# Shaping a minibinder against ClpS

The target is the ATP-dependent Clp protease adaptor protein ClpS from Leptospiraceae: MTEQNQPSTFEETKTHFDSVYFYFVILFNDSIHEFSYVEDCLMKLCFKTKKDAKKIAMEAHTNGKAVCFQGSMEECETVAENMTNANLTVILGV

The starting design is a 73-residue minibinder: MKKIIKEKDGIVEEYEKTKNGWTIKIFEKGEEIPLLLIFIPNEQFTEEFLKEILKEAAELLKELGYDYEFELN

Computed backbone of the complex, before any changes:
């Protein structure tokens, strides 16, 4: 995949809403899944390191919910769908 | 494909049953971009869990400046 930095010419104001407003995915705790399963999902579906996946899973367990991903709306929708397909409950918000 | 739409206080709740669970879109009436998208798998879709999720959704909406109460019936 080719990446380009475009230092911009700039801004034609394209949707700068995408760059100003970030969306997030919140993972909810449940009593169905073991920690290792949730951690694996966080690594595979939210692209977290093992260290961060353990922290997020513990936070969800302790607090009832934890933010597990931030990004564009399209990225968050994809993550949320994948998490739901893995039988995890999530909320996507601004 | 089955959708349930509720409108109240300028907010639209759109519930859609999908193969893998339920999707709930919360958006301001007349807007296309949702304020919240909620995804609940089939295994977790119970009245009690939905109640908890909607309570958290109300908190999130309040952080966005919307004072909205979900009707749980």
């Amino acid at each position: 995949m080719t990446e380009q930095n475009q230092p911009s010419t700039f801004e034609e104001t394209k949707t700068h809403f995408d760059s100003v407003y970030f969306y997030f995915v919140i993972l909810f705790n449940d009593s169905i899944h073991e920690f290792s399963y949730v951690e694996d999902c966080l690594m595979k579906l939210c692209f977290k390191t093992k260290k961060d996946a353990k922290k997020i899973a513990m936070e969800a367990h302790t607090n009832g919910k934890a933010v597990c991903f931030q990004g564009s709306m399209e990225e968050c929708e994809t993550v949320a769908e994948n998490m739901t397909n893995a039988n995890l409950t999530v909320i996507l918000g601004v | 494909m089955k959708k349930i739409i509720k409108e109240k206080d300028g907010i639209v709740e759109e519930y859609e049953k999908t193969k893998n669970g339920w999707t709930i879109k919360i958006f301001e009436k007349g807007e296309e971009i949702p304020l919240l998208l909620i995804f609940i798998p089939n295994e977790q879709f119970t009245e009690e869990f939905l109640k908890e999720i909607l309570k958290e959704a109300a908190e999130l909406l309040k952080e966005l400046g919307y004072d909205y109460e979900f009707e749980l019936n």

The site centres on a target strand, where Val90 and Leu92 form backbone hydrogen bonds with binder Phe39 and Leu37, respectively. A binder helix covers target Ile26, Phe28, Thr89 and Ile91, while a binder loop reaches target Asp30, Ile32 and Asn87. All structures and binding effects here are computed, not measured. Each variant is compared with the reference, the best design so far.

## F49A

How does F49A change binding? It leaves predicted binding about as it is. Binder Phe49 rests against target Phe28 and Thr89, whereas alanine makes no lasting contact. A new salt bridge from binder Glu59 to target Lys65 may offset the loss. The starting design remains the reference.

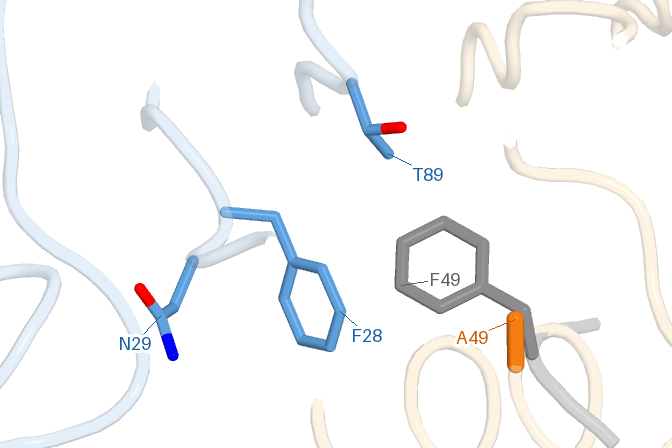
F49A beside target Phe28, Asn29 and Thr89, with the old side chain gray, the new one orange and target residues blue. These views use one predicted model apiece and draw its polar contacts as dashes; the text counts only contacts that most of the models share.

## E43Q

Could you say whether E43Q is favourable for binding? It is predicted to be neutral and is not kept. With or without its negative charge, this binder loop residue only grazes target Ile32 and Asn87.

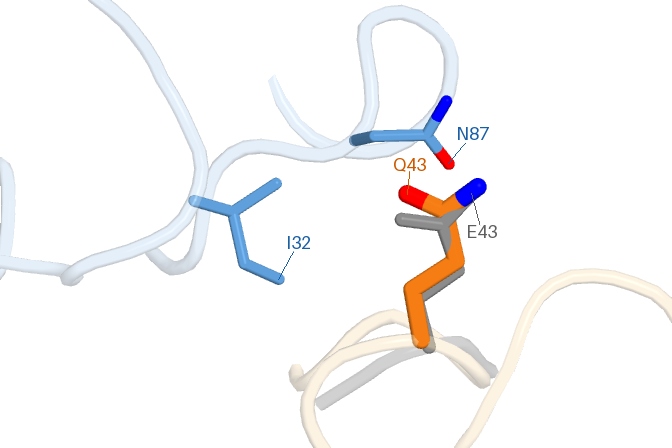
E43Q beside target Ile32 and Asn87.

## F39Q/E43Q/I53S

F39Q/E43Q/I53S: keep or toss? Toss; predicted binding worsens, and no reliable pose emerges. In the reference, binder Phe39 lies against target Ala80, Thr84 and Val90, and binder Ile53 against target Phe28 and Thr89. Since E43Q alone is neutral, making these two hydrophobic residues polar is the likely cause, though neither swap can be singled out.

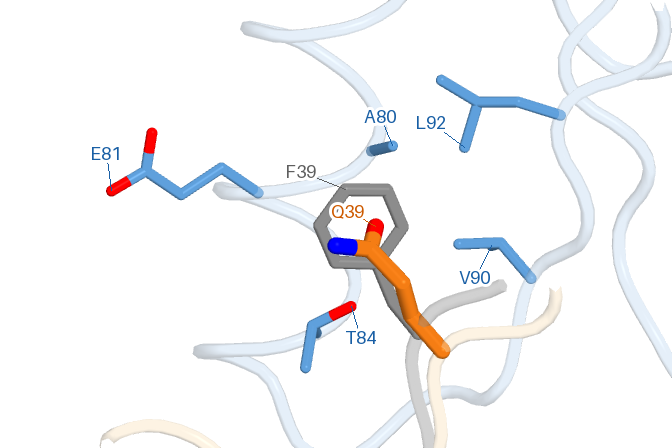
F39Q beside target Ala80, Thr84 and Val90.

## Q44V

Is complex formation favoured or disfavoured by Q44V? Neither, by prediction, so the reference stands. Valine still touches target Asp30 and Ile32, but cannot make binder Gln44's hydrogen bonds to target Asp30, Thr89 and the Asn87 backbone. Binder Glu59 gains a salt bridge to target Lys65, perhaps compensating.

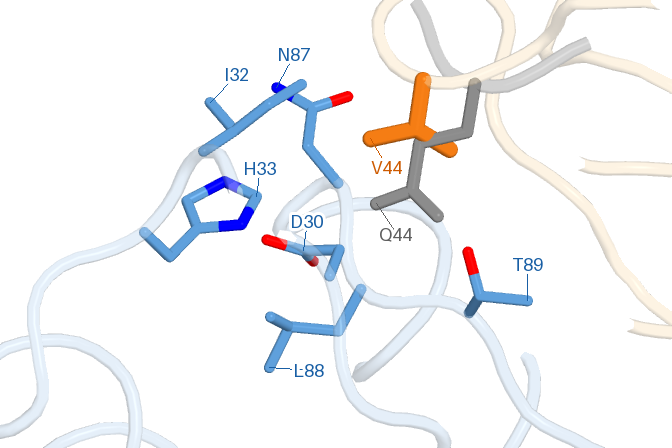
Q44V beside target Asp30, Ile32, Asn87 and Thr89.

## I33N

What does I33N do to binding? Modelled binding hardly changes, and the swap is dropped. The binder loop loses its hydrophobic contact with target Met73, the pose shifts, and binder Glu59 pairs with target Lys65. The lost contact appears dispensable.

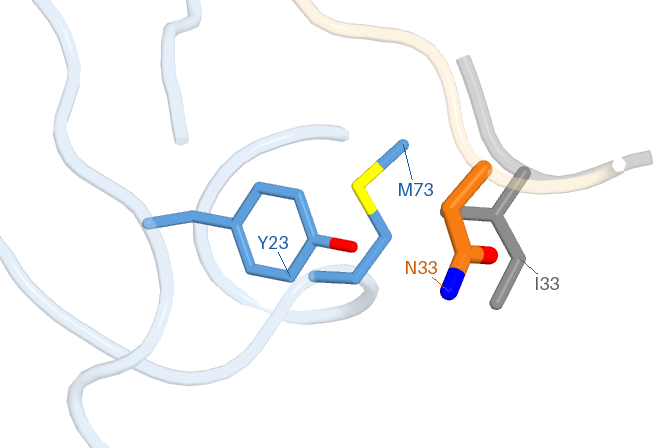
I33N beside target Tyr23 and Met73.

## L35M/L37I/I53R

Would L35M/L37I/I53R be a favourable change? It is computed to be neither helpful nor harmful, so the reference stays. On the binder strand, Met35 adds a backbone hydrogen bond with target Val94, and Ile37 reaches target Met73 while holding Leu92. Binder Ile33 also meets target Tyr23.

In the binder helix, however, Arg53 gives up target Phe28 and only brushes Thr89 and Ile91. Binder Gln44 loses target Asp30, and binder Glu56 no longer packs against target Lys65. Gains and losses may cancel.

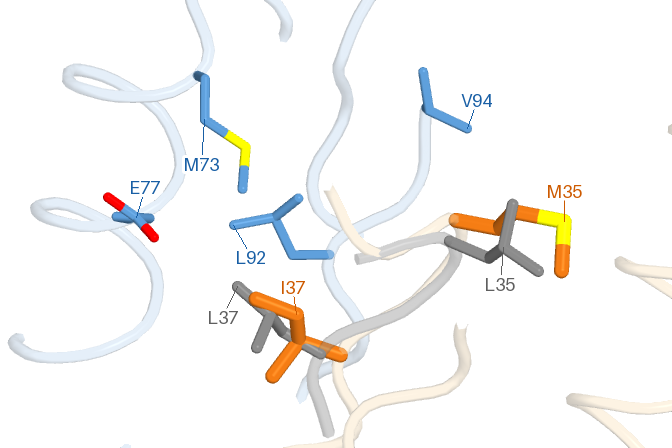
L35M/L37I beside target Met73, Leu92 and Val94.

## I53D

Keep or toss I53D, binding-wise? Toss; expected binding worsens, and the binder cannot be placed with confidence. Binder Ile53 sits against target Phe28 and Thr89, where a short, charged side chain is probably costly to bury. Arginine, tolerated alongside other swaps, may be long enough to carry its charge out to water.

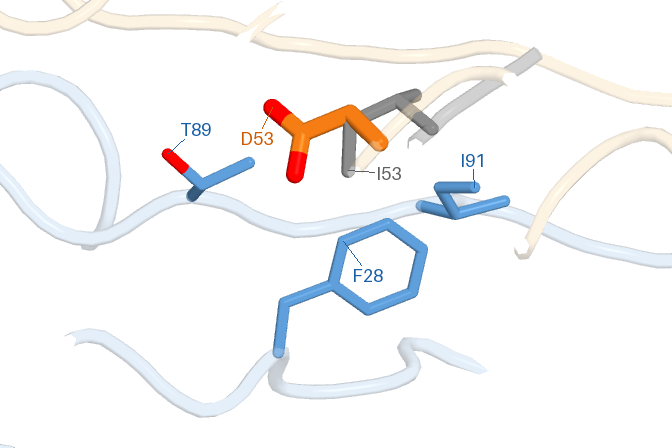
I53D beside target Phe28, Thr89 and Ile91.

## Q44F

Does Q44F favour or disfavour complex formation? Neither; predicted formation is about the same, and binder Gln44 stays. The ring trades glutamine's hydrogen bonds for packing against target Asp30, Ile32, His33 and Asn87, while binder Glu59 forms a salt bridge with target Lys65. This loop position seems to have room for bulk.

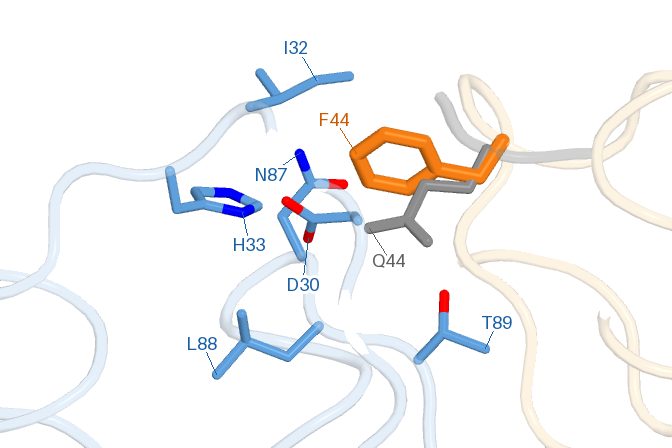
Q44F beside target Asp30, Ile32, His33 and Asn87.

## E43Y/F49S/E56Y

How, briefly, does E43Y/F49S/E56Y change binding? Predicted binding stays level, so the reference is unchanged. In a shifted pose, binder Tyr43 lies against target Ile32, His33 and Asn87 and hydrogen-bonds to the Asn87 backbone. Losses may balance this: binder Ser49 has no stable contact, and binder Gln44 lets go of target Asp30. Binder Tyr56 still touches target Phe28 and Lys65 but lacks the charge for glutamate's salt bridge.

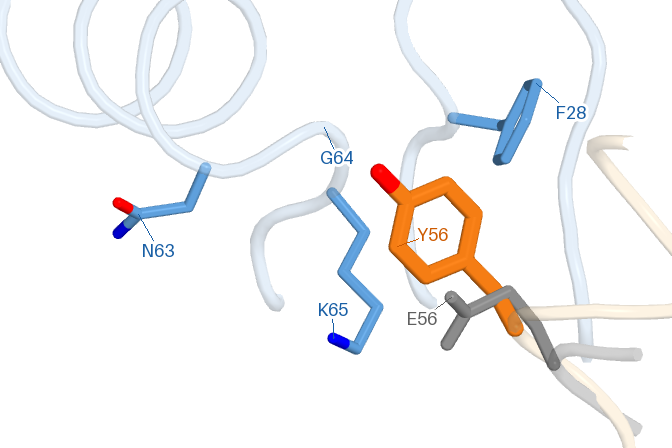
E56Y beside target Phe28 and Lys65.

## I38Y/Q44K/E56T

Could you say whether I38Y/Q44K/E56T is favourable? No; predicted binding is far worse, with no dependable pose, and the variant is discarded. The swaps replace binder Ile38 against target Ile91, the hydrogen-bonding binder Gln44, and binder Glu56, the salt-bridge partner of target Lys65. Crowding on the strand or lost charge pairing could contribute, but this variant cannot separate the causes.

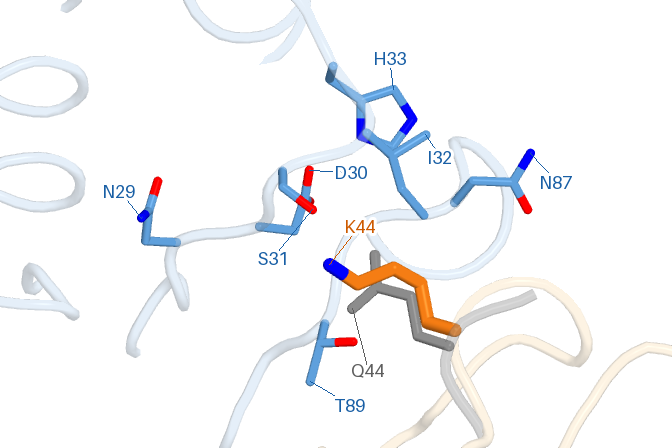
Q44K, laid onto the reference pose, beside target Asp30, Ile32, Asn87 and Thr89.

## E43K

E43K: keep or toss? Either; computed binding is essentially unaffected, so the reference stays. Binder Lys43 merely skims target Asn87, and binder Glu59 gains a salt bridge to target Lys65. Charge alone seems to matter little at this loop position.

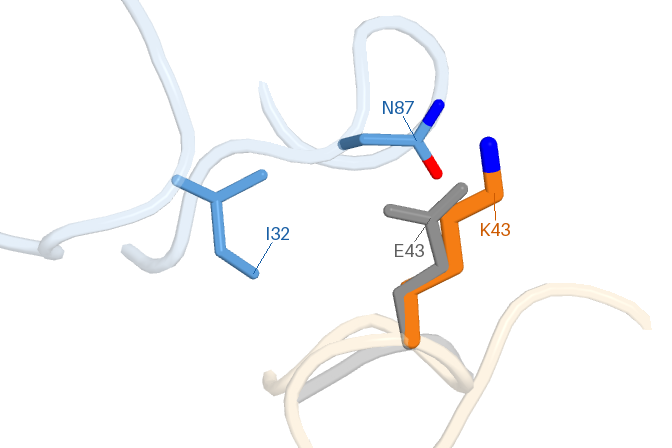
E43K beside target Ile32 and Asn87.

## Q44N

Is complex formation favoured or disfavoured by Q44N? Neither, as modelled, and the swap is left behind. The shorter amide keeps only the hydrogen bond to target Thr89, and binder Glu56 loses its packing against target Lys65. Glutamine's wider network appears unnecessary.

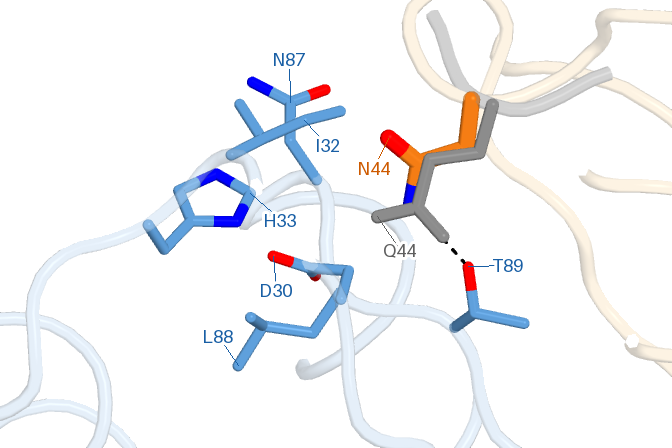
Q44N beside target Asp30, Asn87 and Thr89.

## I38W

How does I38W change binding? It sharply erodes predicted binding and is rejected. Binder Ile38 meets target Ile91, between the two binder residues that pair with the target's backbone. No trustworthy pose is available to explain the loss, but a large ring may obstruct that pairing, which would also fit the variant containing I38Y.

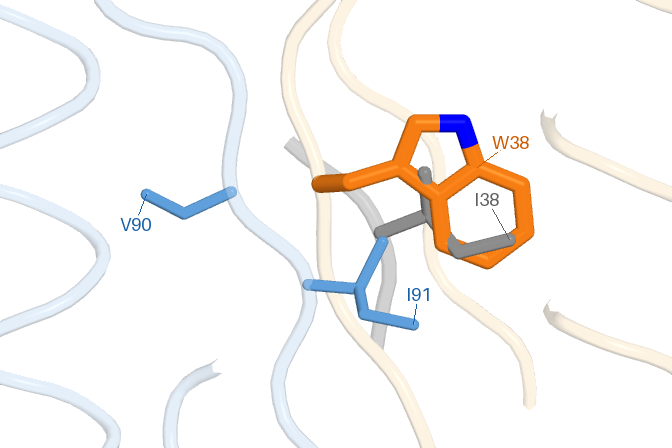
I38W beside target Val90 and Ile91.

## E43H

Is E43H a favourable change? Yes, it is predicted to be favourable, and this variant becomes the reference. Where glutamate hardly reaches the target, binder His43 hydrogen-bonds to target Asp30 and Asn87 and nestles against them and Ile32. The pose shifts, and binder Gln44 exchanges its hydrogen bond to target Asp30 for one to the Asn29 backbone. A compact ring that can donate and accept hydrogen bonds plausibly suits these largely polar loops.

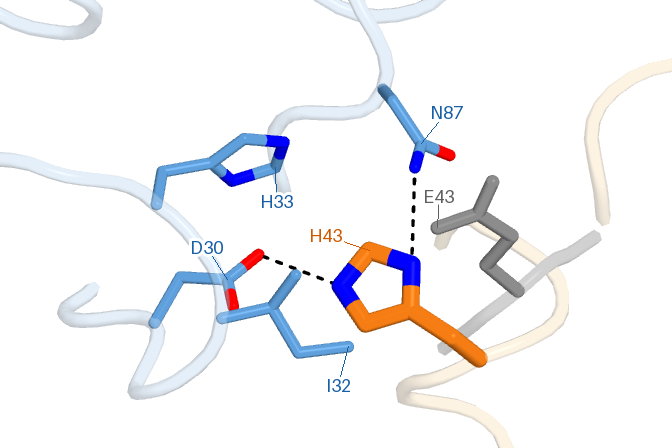
E43H beside target Asp30, Ile32 and Asn87.

## I53V

Keep or toss I53V? Keep; predicted binding improves, and the reference now carries E43H/I53V. In the preceding reference, binder Ile53 rests only on target Phe28. Valine touches both Phe28 and Ile91, and binder Glu56 gains contact with target Ile26. A smaller but still hydrophobic side chain may let the helix settle more snugly.

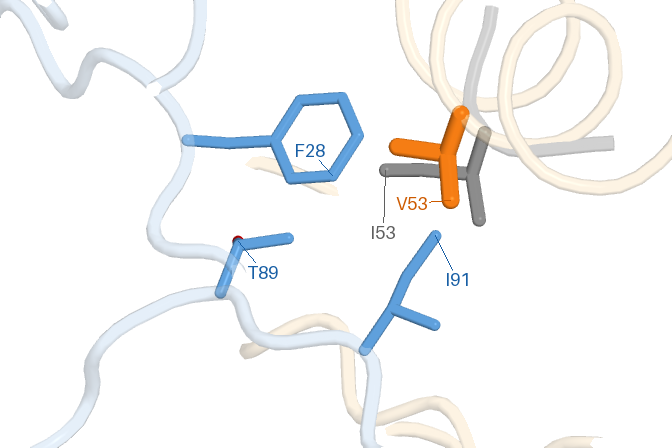
I53V beside target Phe28, Thr89 and Ile91.

## I33R/L37F/H43E

Is complex formation favoured or disfavoured by I33R/L37F/H43E? Favoured, by prediction, making this the new reference. Binder Arg33 leans on target Met73, which isoleucine only grazes in the preceding reference. Binder Phe37 preserves the packing and backbone bond with target Leu92. The restored binder Glu43 loses histidine's contacts with target Asp30 but touches Ile32 and hydrogen-bonds to Asn87.

Elsewhere, binder Phe39 gains target Asn87, and binder Gln44 moves its packing from target Asp30 to Ile32. No single swap can take the credit, though histidine is evidently not required in this setting.

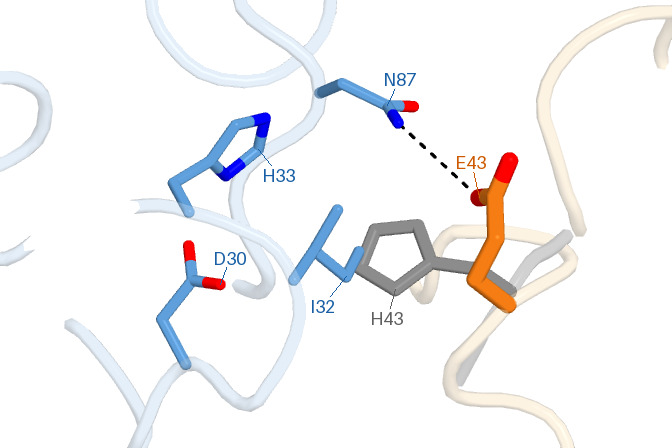
H43E beside target Asp30, Ile32 and Asn87.

## What does this target want from a binder?

The best design overall carries I33R/L37F/I53V and is predicted to bind far better than the start, with a confidently modelled interface: MKKIIKEKDGIVEEYEKTKNGWTIKIFEKGEERPLLFIFIPNEQFTEEFLKEVLKEAAELLKELGYDYEFELN

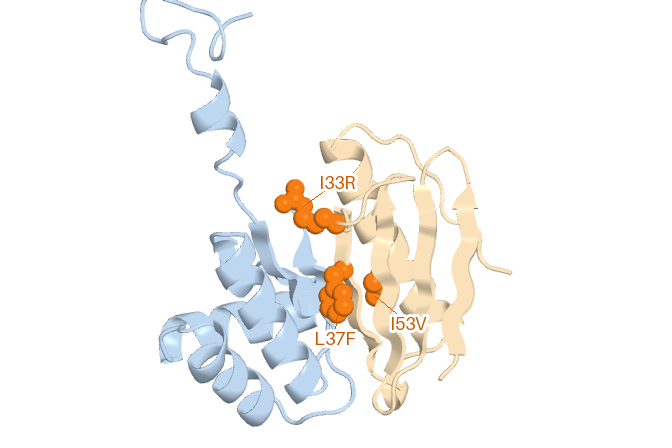
The whole final complex, with the target pale blue, the binder pale orange and the I33R/L37F/I53V side chains as orange spheres.

The predictions favour a hydrophobic binder strand whose backbone pairs with target Val90 and Leu92. Binder position 37 accommodates leucine or, alongside other swaps, isoleucine or phenylalanine. Binder Ile38 and Phe39 are best retained. On the binder helix, a small hydrophobic Val53 suits target Phe28 and Ile91, with binder Leu60 covering target Ile26 and binder Glu56 pairing with target Lys65.

Binder positions 33, 44 and 49 are more forgiving. At binder position 43, the favoured designs use histidine or glutamate to touch target Ile32 and hydrogen-bond to Asn87. The predictions argue against a bulky aromatic at binder position 38, aspartate at 53, and making 39 and 53 polar together.